Reading a nanobody interface, substitution by substitution

The target is Modifier of suppressor tRNAs, possibly a single domain of it: MKNSITQDQFEDIQFDPSLVVVQKEHTHGKEWHITTLYVFDKVGDKTAVAIYEREITAQGTTYSKVK

The starting binder is a nanobody, numbered sequentially along its chain: QLQLVESGGGLVQPGGSLRLSCEASGFTSDILYMGWYRQAPGKQRELVASIGSLGGTEYADSVKGRFTISRDNAKNTVYLQMNSLRPEDTAIYYCATEVREDDTPEGFREYWGKGTPVTVSS

Backbone model:
Amino acid sequence: MKNSITQDQFEDIQFDPSLVVVQKEHTHGKEWHITTLYVFDKVGDKTAVAIYEREITAQGTTYSKVK
Amino acid sequence: QLQLVESGGGLVQPGGSLRLSCEASGFTSDILYMGWYRQAPGKQRELVASIGSLGGTEYADSVKGRFTISRDNAKNTVYLQMNSLRPEDTAIYYCATEVREDDTPEGFREYWGKGTPVTVSS
Repeated sequence: MKNSITQDQFEDIQFDPSLVVVQKEHTHGKEWHITTLYVFDKVGDKTAVAIYEREITAQGTTYSKVK
Repeated sequence: QLQLVESGGGLVQPGGSLRLSCEASGFTSDILYMGWYRQAPGKQRELVASIGSLGGTEYADSVKGRFTISRDNAKNTVYLQMNSLRPEDTAIYYCATEVREDDTPEGFREYWGKGTPVTVSS
């Protein structure tokens, strides 16, 4: 179940240099764009301990904590 | 493995309506995007309508006001209601999804249905 978060909360994760974060982007059409942040305990881990996403649509932008 | 099955296509007169369905089987827990695309002979495939995981929609300009995308999460199904159909809507209609299958950065997958033909002709 995804939990809503703020833009500031998402960006705090996205730009925190102390975190191990992998960022992925996916787009479809002209207006759909998802950015996913995969947070890991340490470099080399394969499975994220937290996942955050930003979903952009024609109706607006939402930010969520996925796990 | 997820499979997409489209249905509801057929032959219809101009001004008529059809409702396309795309049912996902092989269940996944995180469908991020579901979209309808169409391809007419000799043309490039184009996005017709899409719906994101939180309900945001996009429509091609040529179908705005005539087509409506919706989803029924209980049935793992997305629908395309097509009203006021025109001969230029004639195409094979494909359903596509983007899913997150696991908690790895490489766990994104794109799936496509086999297509359902729609012909709008007098």

Every structure and effect described here is a prediction, and none rests on a binding measurement.

What does T104I do in the binder's CDR3, where threonine only grazes target Y38, K46 and T47?

Result: It is predicted to be very harmful, and the binder can no longer be placed reliably on the target. Such faint contacts do not explain this, though the threonine hydroxyl may help shape the loop. The starting binder remains the parent sequence, on which new designs are built.

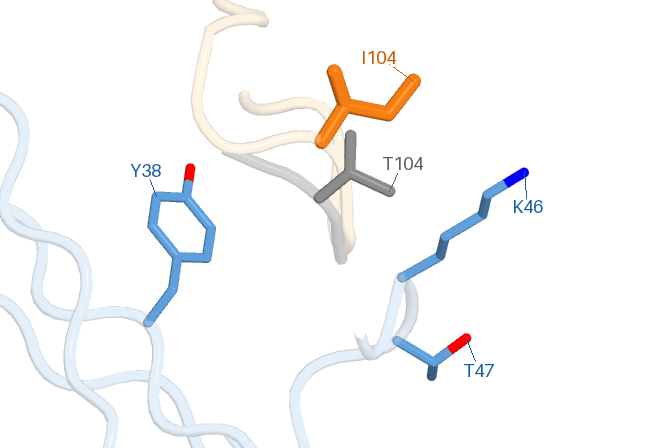
T104I, with the old side chain in gray, the new one in orange, and target Y38, K46 and T47 in blue. Each close-up shows one of several predicted models, with close polar atoms joined by dashes; the text goes by what most predictions agree on, which may be fewer bonds.

Binder L32, in CDR1, rests against target W32 and I34. How does the larger, more polar side chain of L32Y fare?

Result: The substitution is computed to be unfavorable. Tyrosine keeps I34 but leaves W32, meeting target K2 and hydrogen bonding to E53. Binder D30 and S53 lose their polar links to K2, so the new contacts probably cost more than they return.

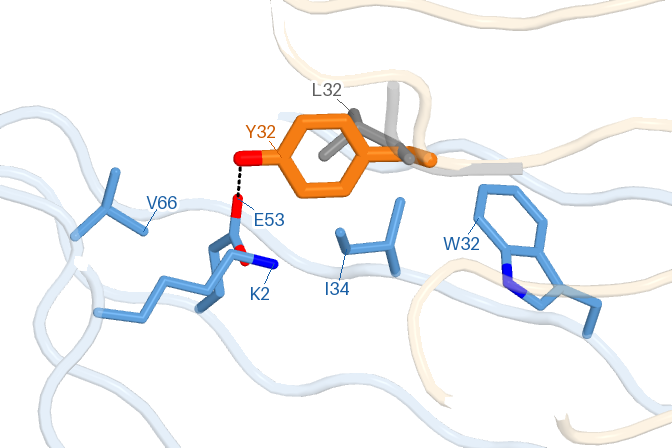
L32Y beside target K2, W32, I34 and E53.

In CDR3, binder D103 lies against target I51, forms a salt bridge with K67 and shares a backbone hydrogen bond with A48. What follows when D103L removes the charge?

Result: The change is predicted to be harmful. Leucine retains the A48 and I51 contacts and adds target T47, but loses K67. The added contact seems a poor exchange for the salt bridge.

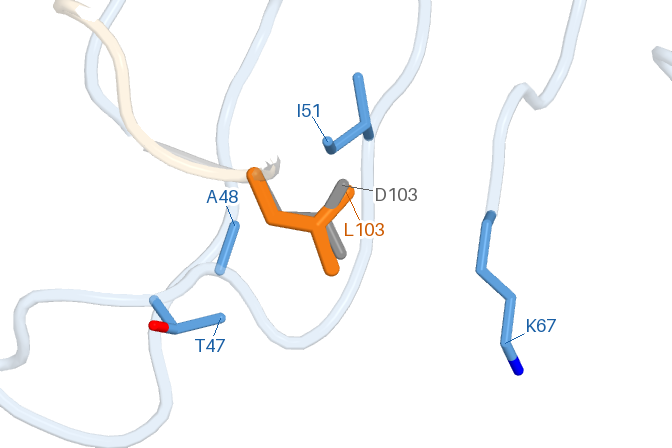
D103L with target T47, A48, I51 and K67.

Binder E58, in CDR2, sits along the target loop from G29 to E31, hydrogen bonding to the backbone of K30 and E31 despite the latter's negative charge. What is the effect of E58Y?

Result: It is computed to be strongly unfavorable. Tyrosine touches only E31 and loses those bonds. Binder L32 also shifts from target W32 to H26, and binder S53 releases target E55, suggesting that glutamate helps position the wider interface.

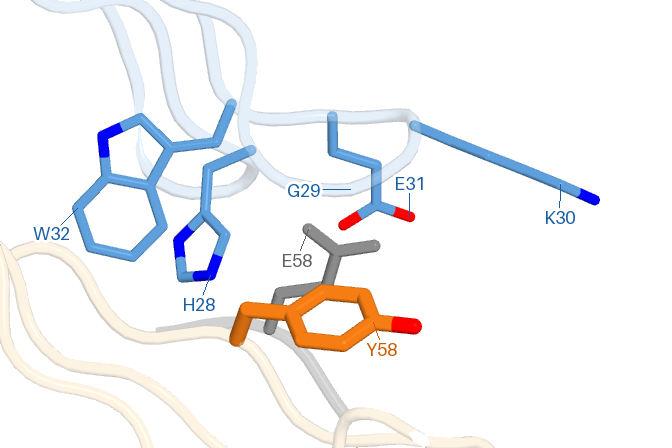
E58Y near target residues H28 through W32.

Binder P105, in CDR3, nestles among target V22, K24, Y38 and F40. How does this largely hydrophobic patch receive P105W?

Result: Tryptophan is predicted to be very harmful. It meets the same residues, so the contacts alone offer no explanation. Proline's compact ring and restricted backbone may be what the loop needs.

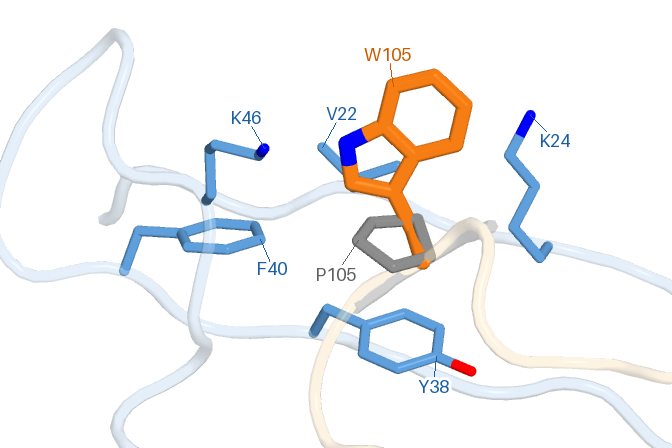
P105W against target V22, K24, Y38 and F40.

In CDR2, binder S53 hydrogen bonds to target K2 and E55, also holding E55 through its backbone. What happens when S53F replaces the hydroxyl with a ring?

Result: This is predicted to be harmless, but without a gain it is not kept. Phenylalanine leans on K2 and preserves the backbone bond, which may offset the lost side-chain bonds.

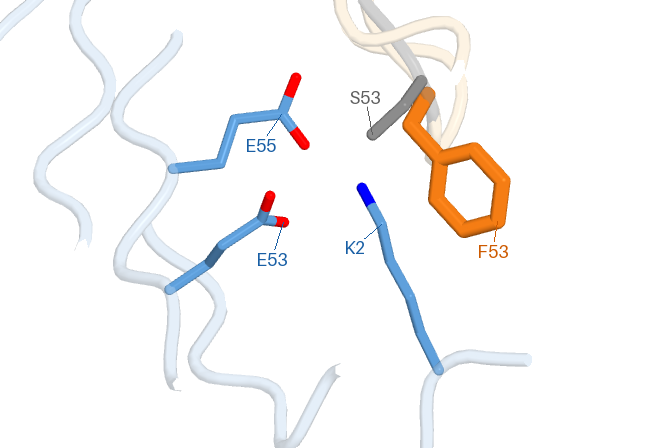
S53F beside target K2, E53 and E55.

What comes of adding a side chain with G56S, where the binder's CDR2 just brushes target T57 and Q59?

Result: The addition is computed to be unfavorable. Serine settles against target T57, but binder D30 loses its salt bridge to target K2, binder L32 leaves target W32, and binder S53 loses its backbone bond. Making room for serine may displace the loops.

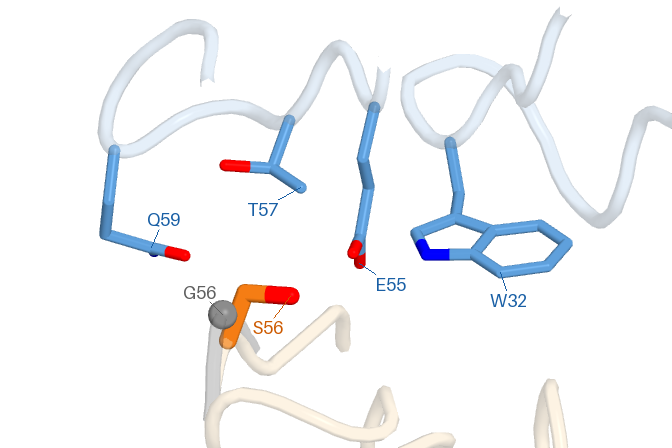
G56S with target W32, E55, T57 and Q59.

Binder E58 bonds to the backbone of target K30 and E31 while bringing like charges together. Which way does the balance tip when E58A removes both features?

Result: Alanine is predicted to be harmful. It merely skims target W32, and binder S53 again loses target E55. The hydrogen bonds apparently matter more than any relief from repulsion.

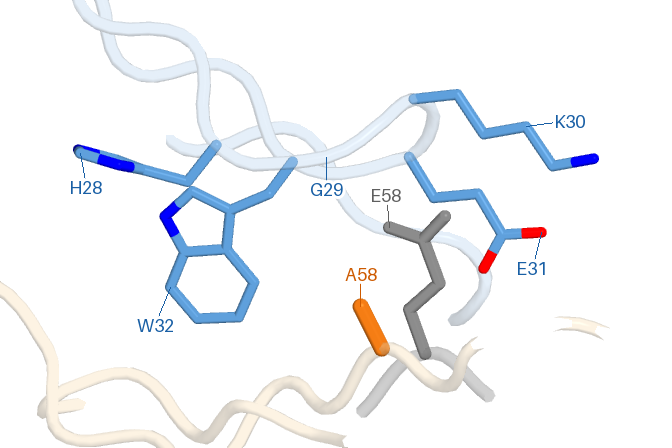
E58A near target residues H28 through W32.

How does E58I, with a branched hydrophobic side chain, compare with glutamate's hold on target G29 to E31?

Result: It is computed to be strongly unfavorable. Isoleucine turns to target H28 and W32, while binder L32 loses target W32 and I34. Every replacement sacrifices the bonds to the loop, and the bulkier ones may disturb their neighbors more than alanine does.

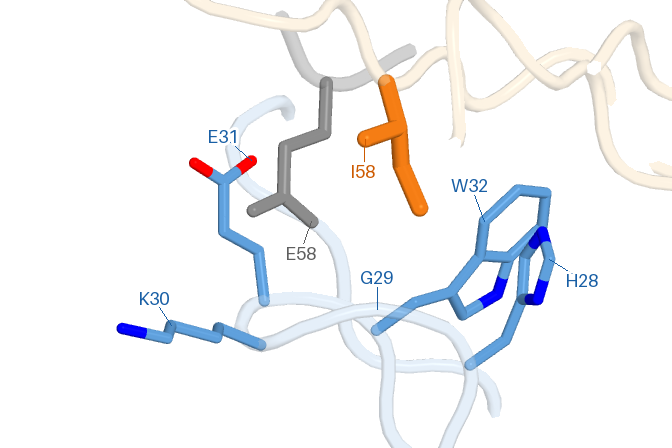
E58I near target residues H28 through W32.

Binder E98, in CDR3, hydrogen bonds to target H28. What does E98Y make of that pairing?

Result: The swap is predicted to be harmless, and the parent sequence stays as it is. Tyrosine lies against H28, and this ring contact plausibly makes up for the hydrogen bond.

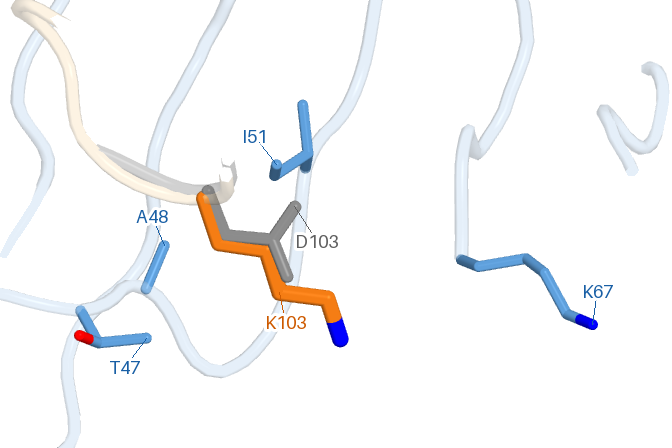
D103K with target T47, A48, I51 and K67.

Correction of order aside, D103K precedes E98Y and is made on the same parent sequence. What does reversing the charge do where binder D103 pairs with target K67 and contacts A48 and I51?

Result: Lysine is computed to be unfavorable. It keeps A48 and I51 but loses K67, which again points to the salt bridge.

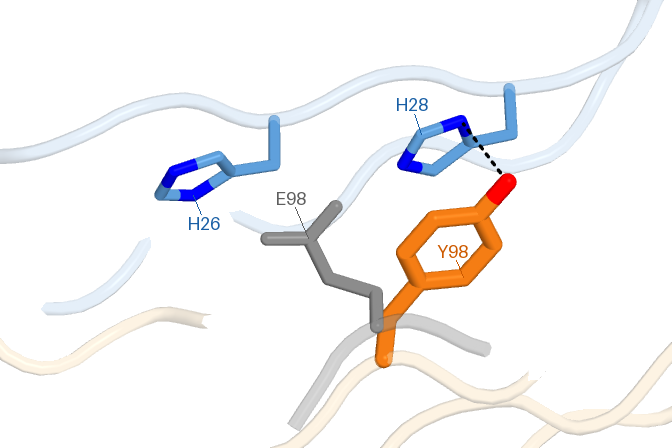
E98Y beside target H26 and H28.

What happens when L32I moves the branch point of the binder side chain that rests on target W32 and I34?

Result: The substitution is computed to be neutral and is not kept. Isoleucine makes only glancing contacts, while binder Y37 gains a hydrogen bond to target H28. Close packing here may matter less than leaving the neighboring polar contacts intact.

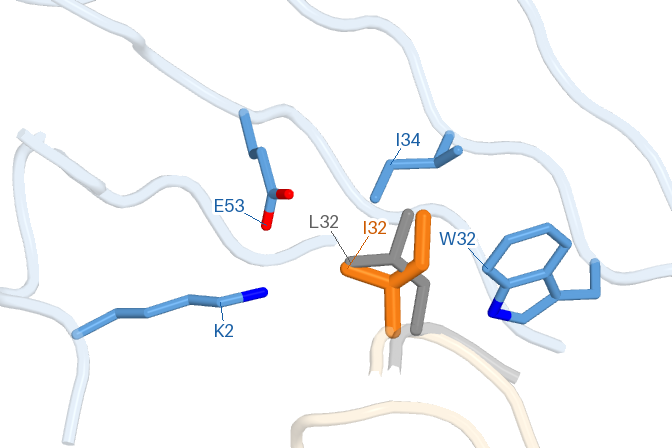
L32I with target K2, W32, I34 and E53.

Binder F108, in CDR3, lies against target H26 and Y38. How does the flexible side chain of F108M fare?

Result: It is predicted to be helpful, and this design becomes the parent sequence. Methionine keeps H26 and gives up Y38. Binder E98 now reaches target W32 and binder E110 reaches target H28, though binder E58 leaves target G29. The slimmer side chain may let CDR3 settle closer.

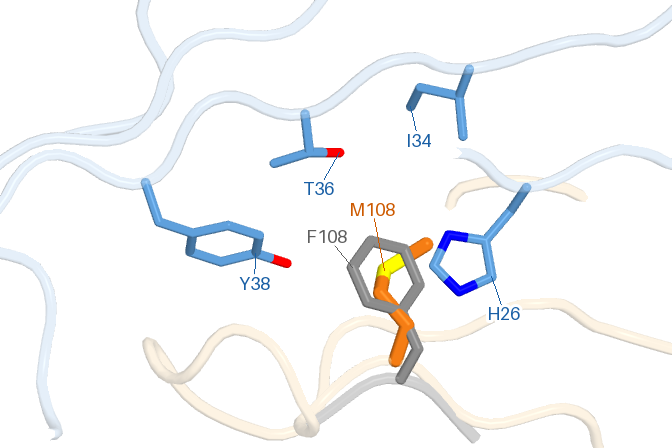
F108M among target H26, I34, T36 and Y38.

In CDR1, binder Y33 contacts target H28 and W32. What is the effect of removing its ring with Y33L?

Result: Leucine is predicted to be harmless and is not carried forward. It reaches the same partners, although binder S53 loses its bonds to target E55. A nonaromatic hydrophobic side chain appears sufficient here.

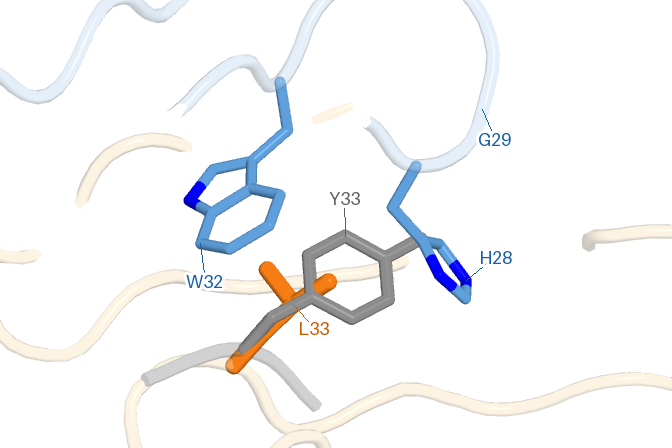
Y33L beside target H28, G29 and W32.

What does the compact, uncharged valine of D103V do where the binder's aspartate engages target A48, I51 and K67?

Result: The substitution is computed to be unfavorable. Valine keeps the backbone bond and touches target T47, I51 and even K67, but cannot form a salt bridge. Together with leucine and lysine, it suggests that the negative charge is what counts.

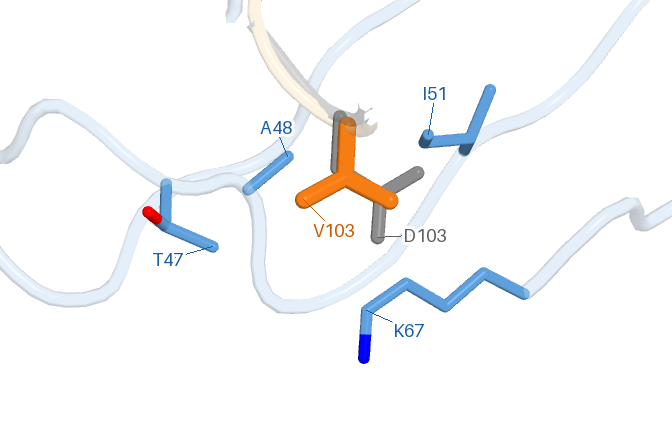
D103V with target T47, A48, I51 and K67.

Binder R100, in CDR3, hydrogen bonds to target T36, lies across I51 and forms a salt bridge with E53. What follows from R100L?

Result: This is predicted to be very harmful, leaving no trustworthy arrangement of the complex. Leucine offers hydrophobic surface, but probably cannot replace arginine's reach and charged tip.

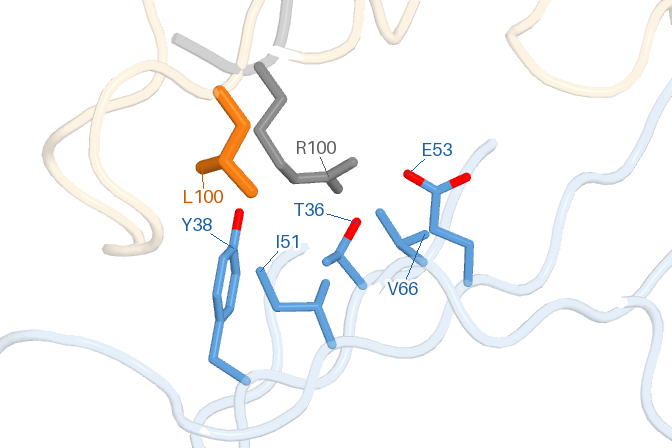
R100L among target T36, Y38, I51 and E53.

In CDR2, binder L54 leans on target T62. How does L54N, polar but similar in size, compare?

Result: Asparagine is computed to be favorable and joins F108M in the parent sequence. It keeps contact with T62, adds a hydrogen bond to it, and lies against target E55 with a backbone hydrogen bond. An amide likely suits this polar strand surface better than a hydrocarbon does.

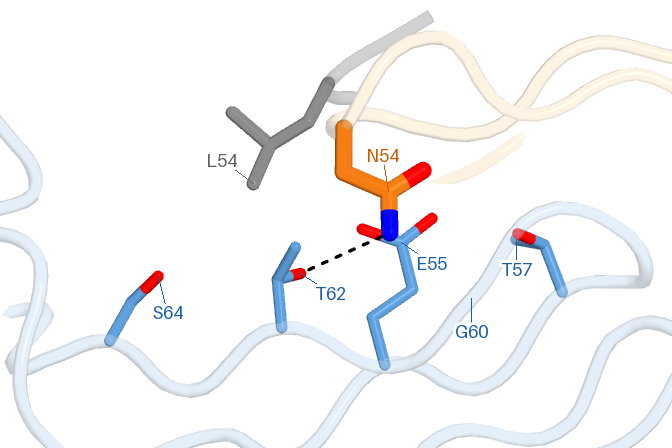
L54N near target E55, T57, G60 and T62.

Binder R100 now hydrogen bonds to target Y38 as well as T36, and still engages I51 and E53, but sits near the positive target K2. What does removing its side chain with R100G do?

Result: The removal is computed to be strongly unfavorable. Glycine holds no lasting contact with the target, so arginine's interactions seem to far outweigh any repulsion from K2.

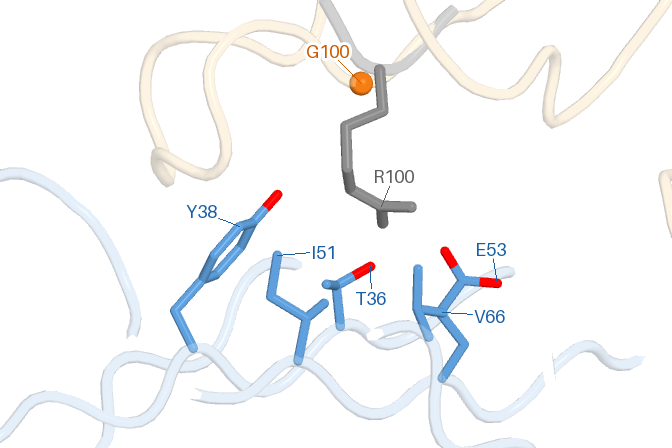
R100G among target T36, Y38, I51 and E53.

How does the broad ring of R100F perform where the binder's arginine spans target T36, Y38, I51 and E53?

Result: Phenylalanine is predicted to be very harmful. It touches only T36, and binder D30 loses its salt bridge with target K2. Bulk alone apparently cannot stand in for charge and hydrogen bonding.

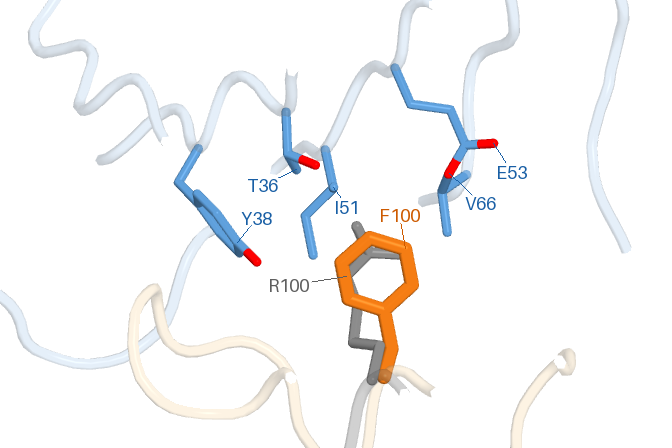
R100F among target T36, Y38, I51 and E53.

The best design overall carries F108M/L54N, a pair computed to be strongly favorable relative to the start: QLQLVESGGGLVQPGGSLRLSCEASGFTSDILYMGWYRQAPGKQRELVASIGSNGGTEYADSVKGRFTISRDNAKNTVYLQMNSLRPEDTAIYYCATEVREDDTPEGMREYWGKGTPVTVSS

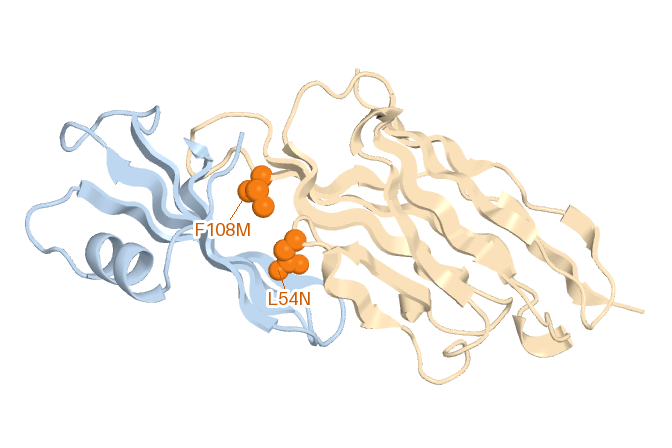
The final complex, with the target in pale blue, the binder in pale orange and the F108M/L54N side chains as orange spheres.

Against this target, the predictions favor a binder with well-placed polar anchors: arginine at 100 for target E53, T36 and Y38, aspartate at 103 for target K67, and glutamate at 58 for the backbone of target K30 and E31. They also favor asparagine at binder position 54, facing target E55 and T62, and a flexible methionine at 108 against target H26. Binder P105 is best kept on the patch around target Y38 and F40, and binder T104 and G56 are worth preserving despite their faint contacts.

There is some latitude at binder positions 32, 33, 53 and 98, where isoleucine, leucine, phenylalanine and tyrosine, respectively, are each predicted to be harmless. The predictions argue against trading the charged anchors for hydrophobic or tiny side chains, reversing the charge at 103, or placing large aromatic rings at 32 and 105.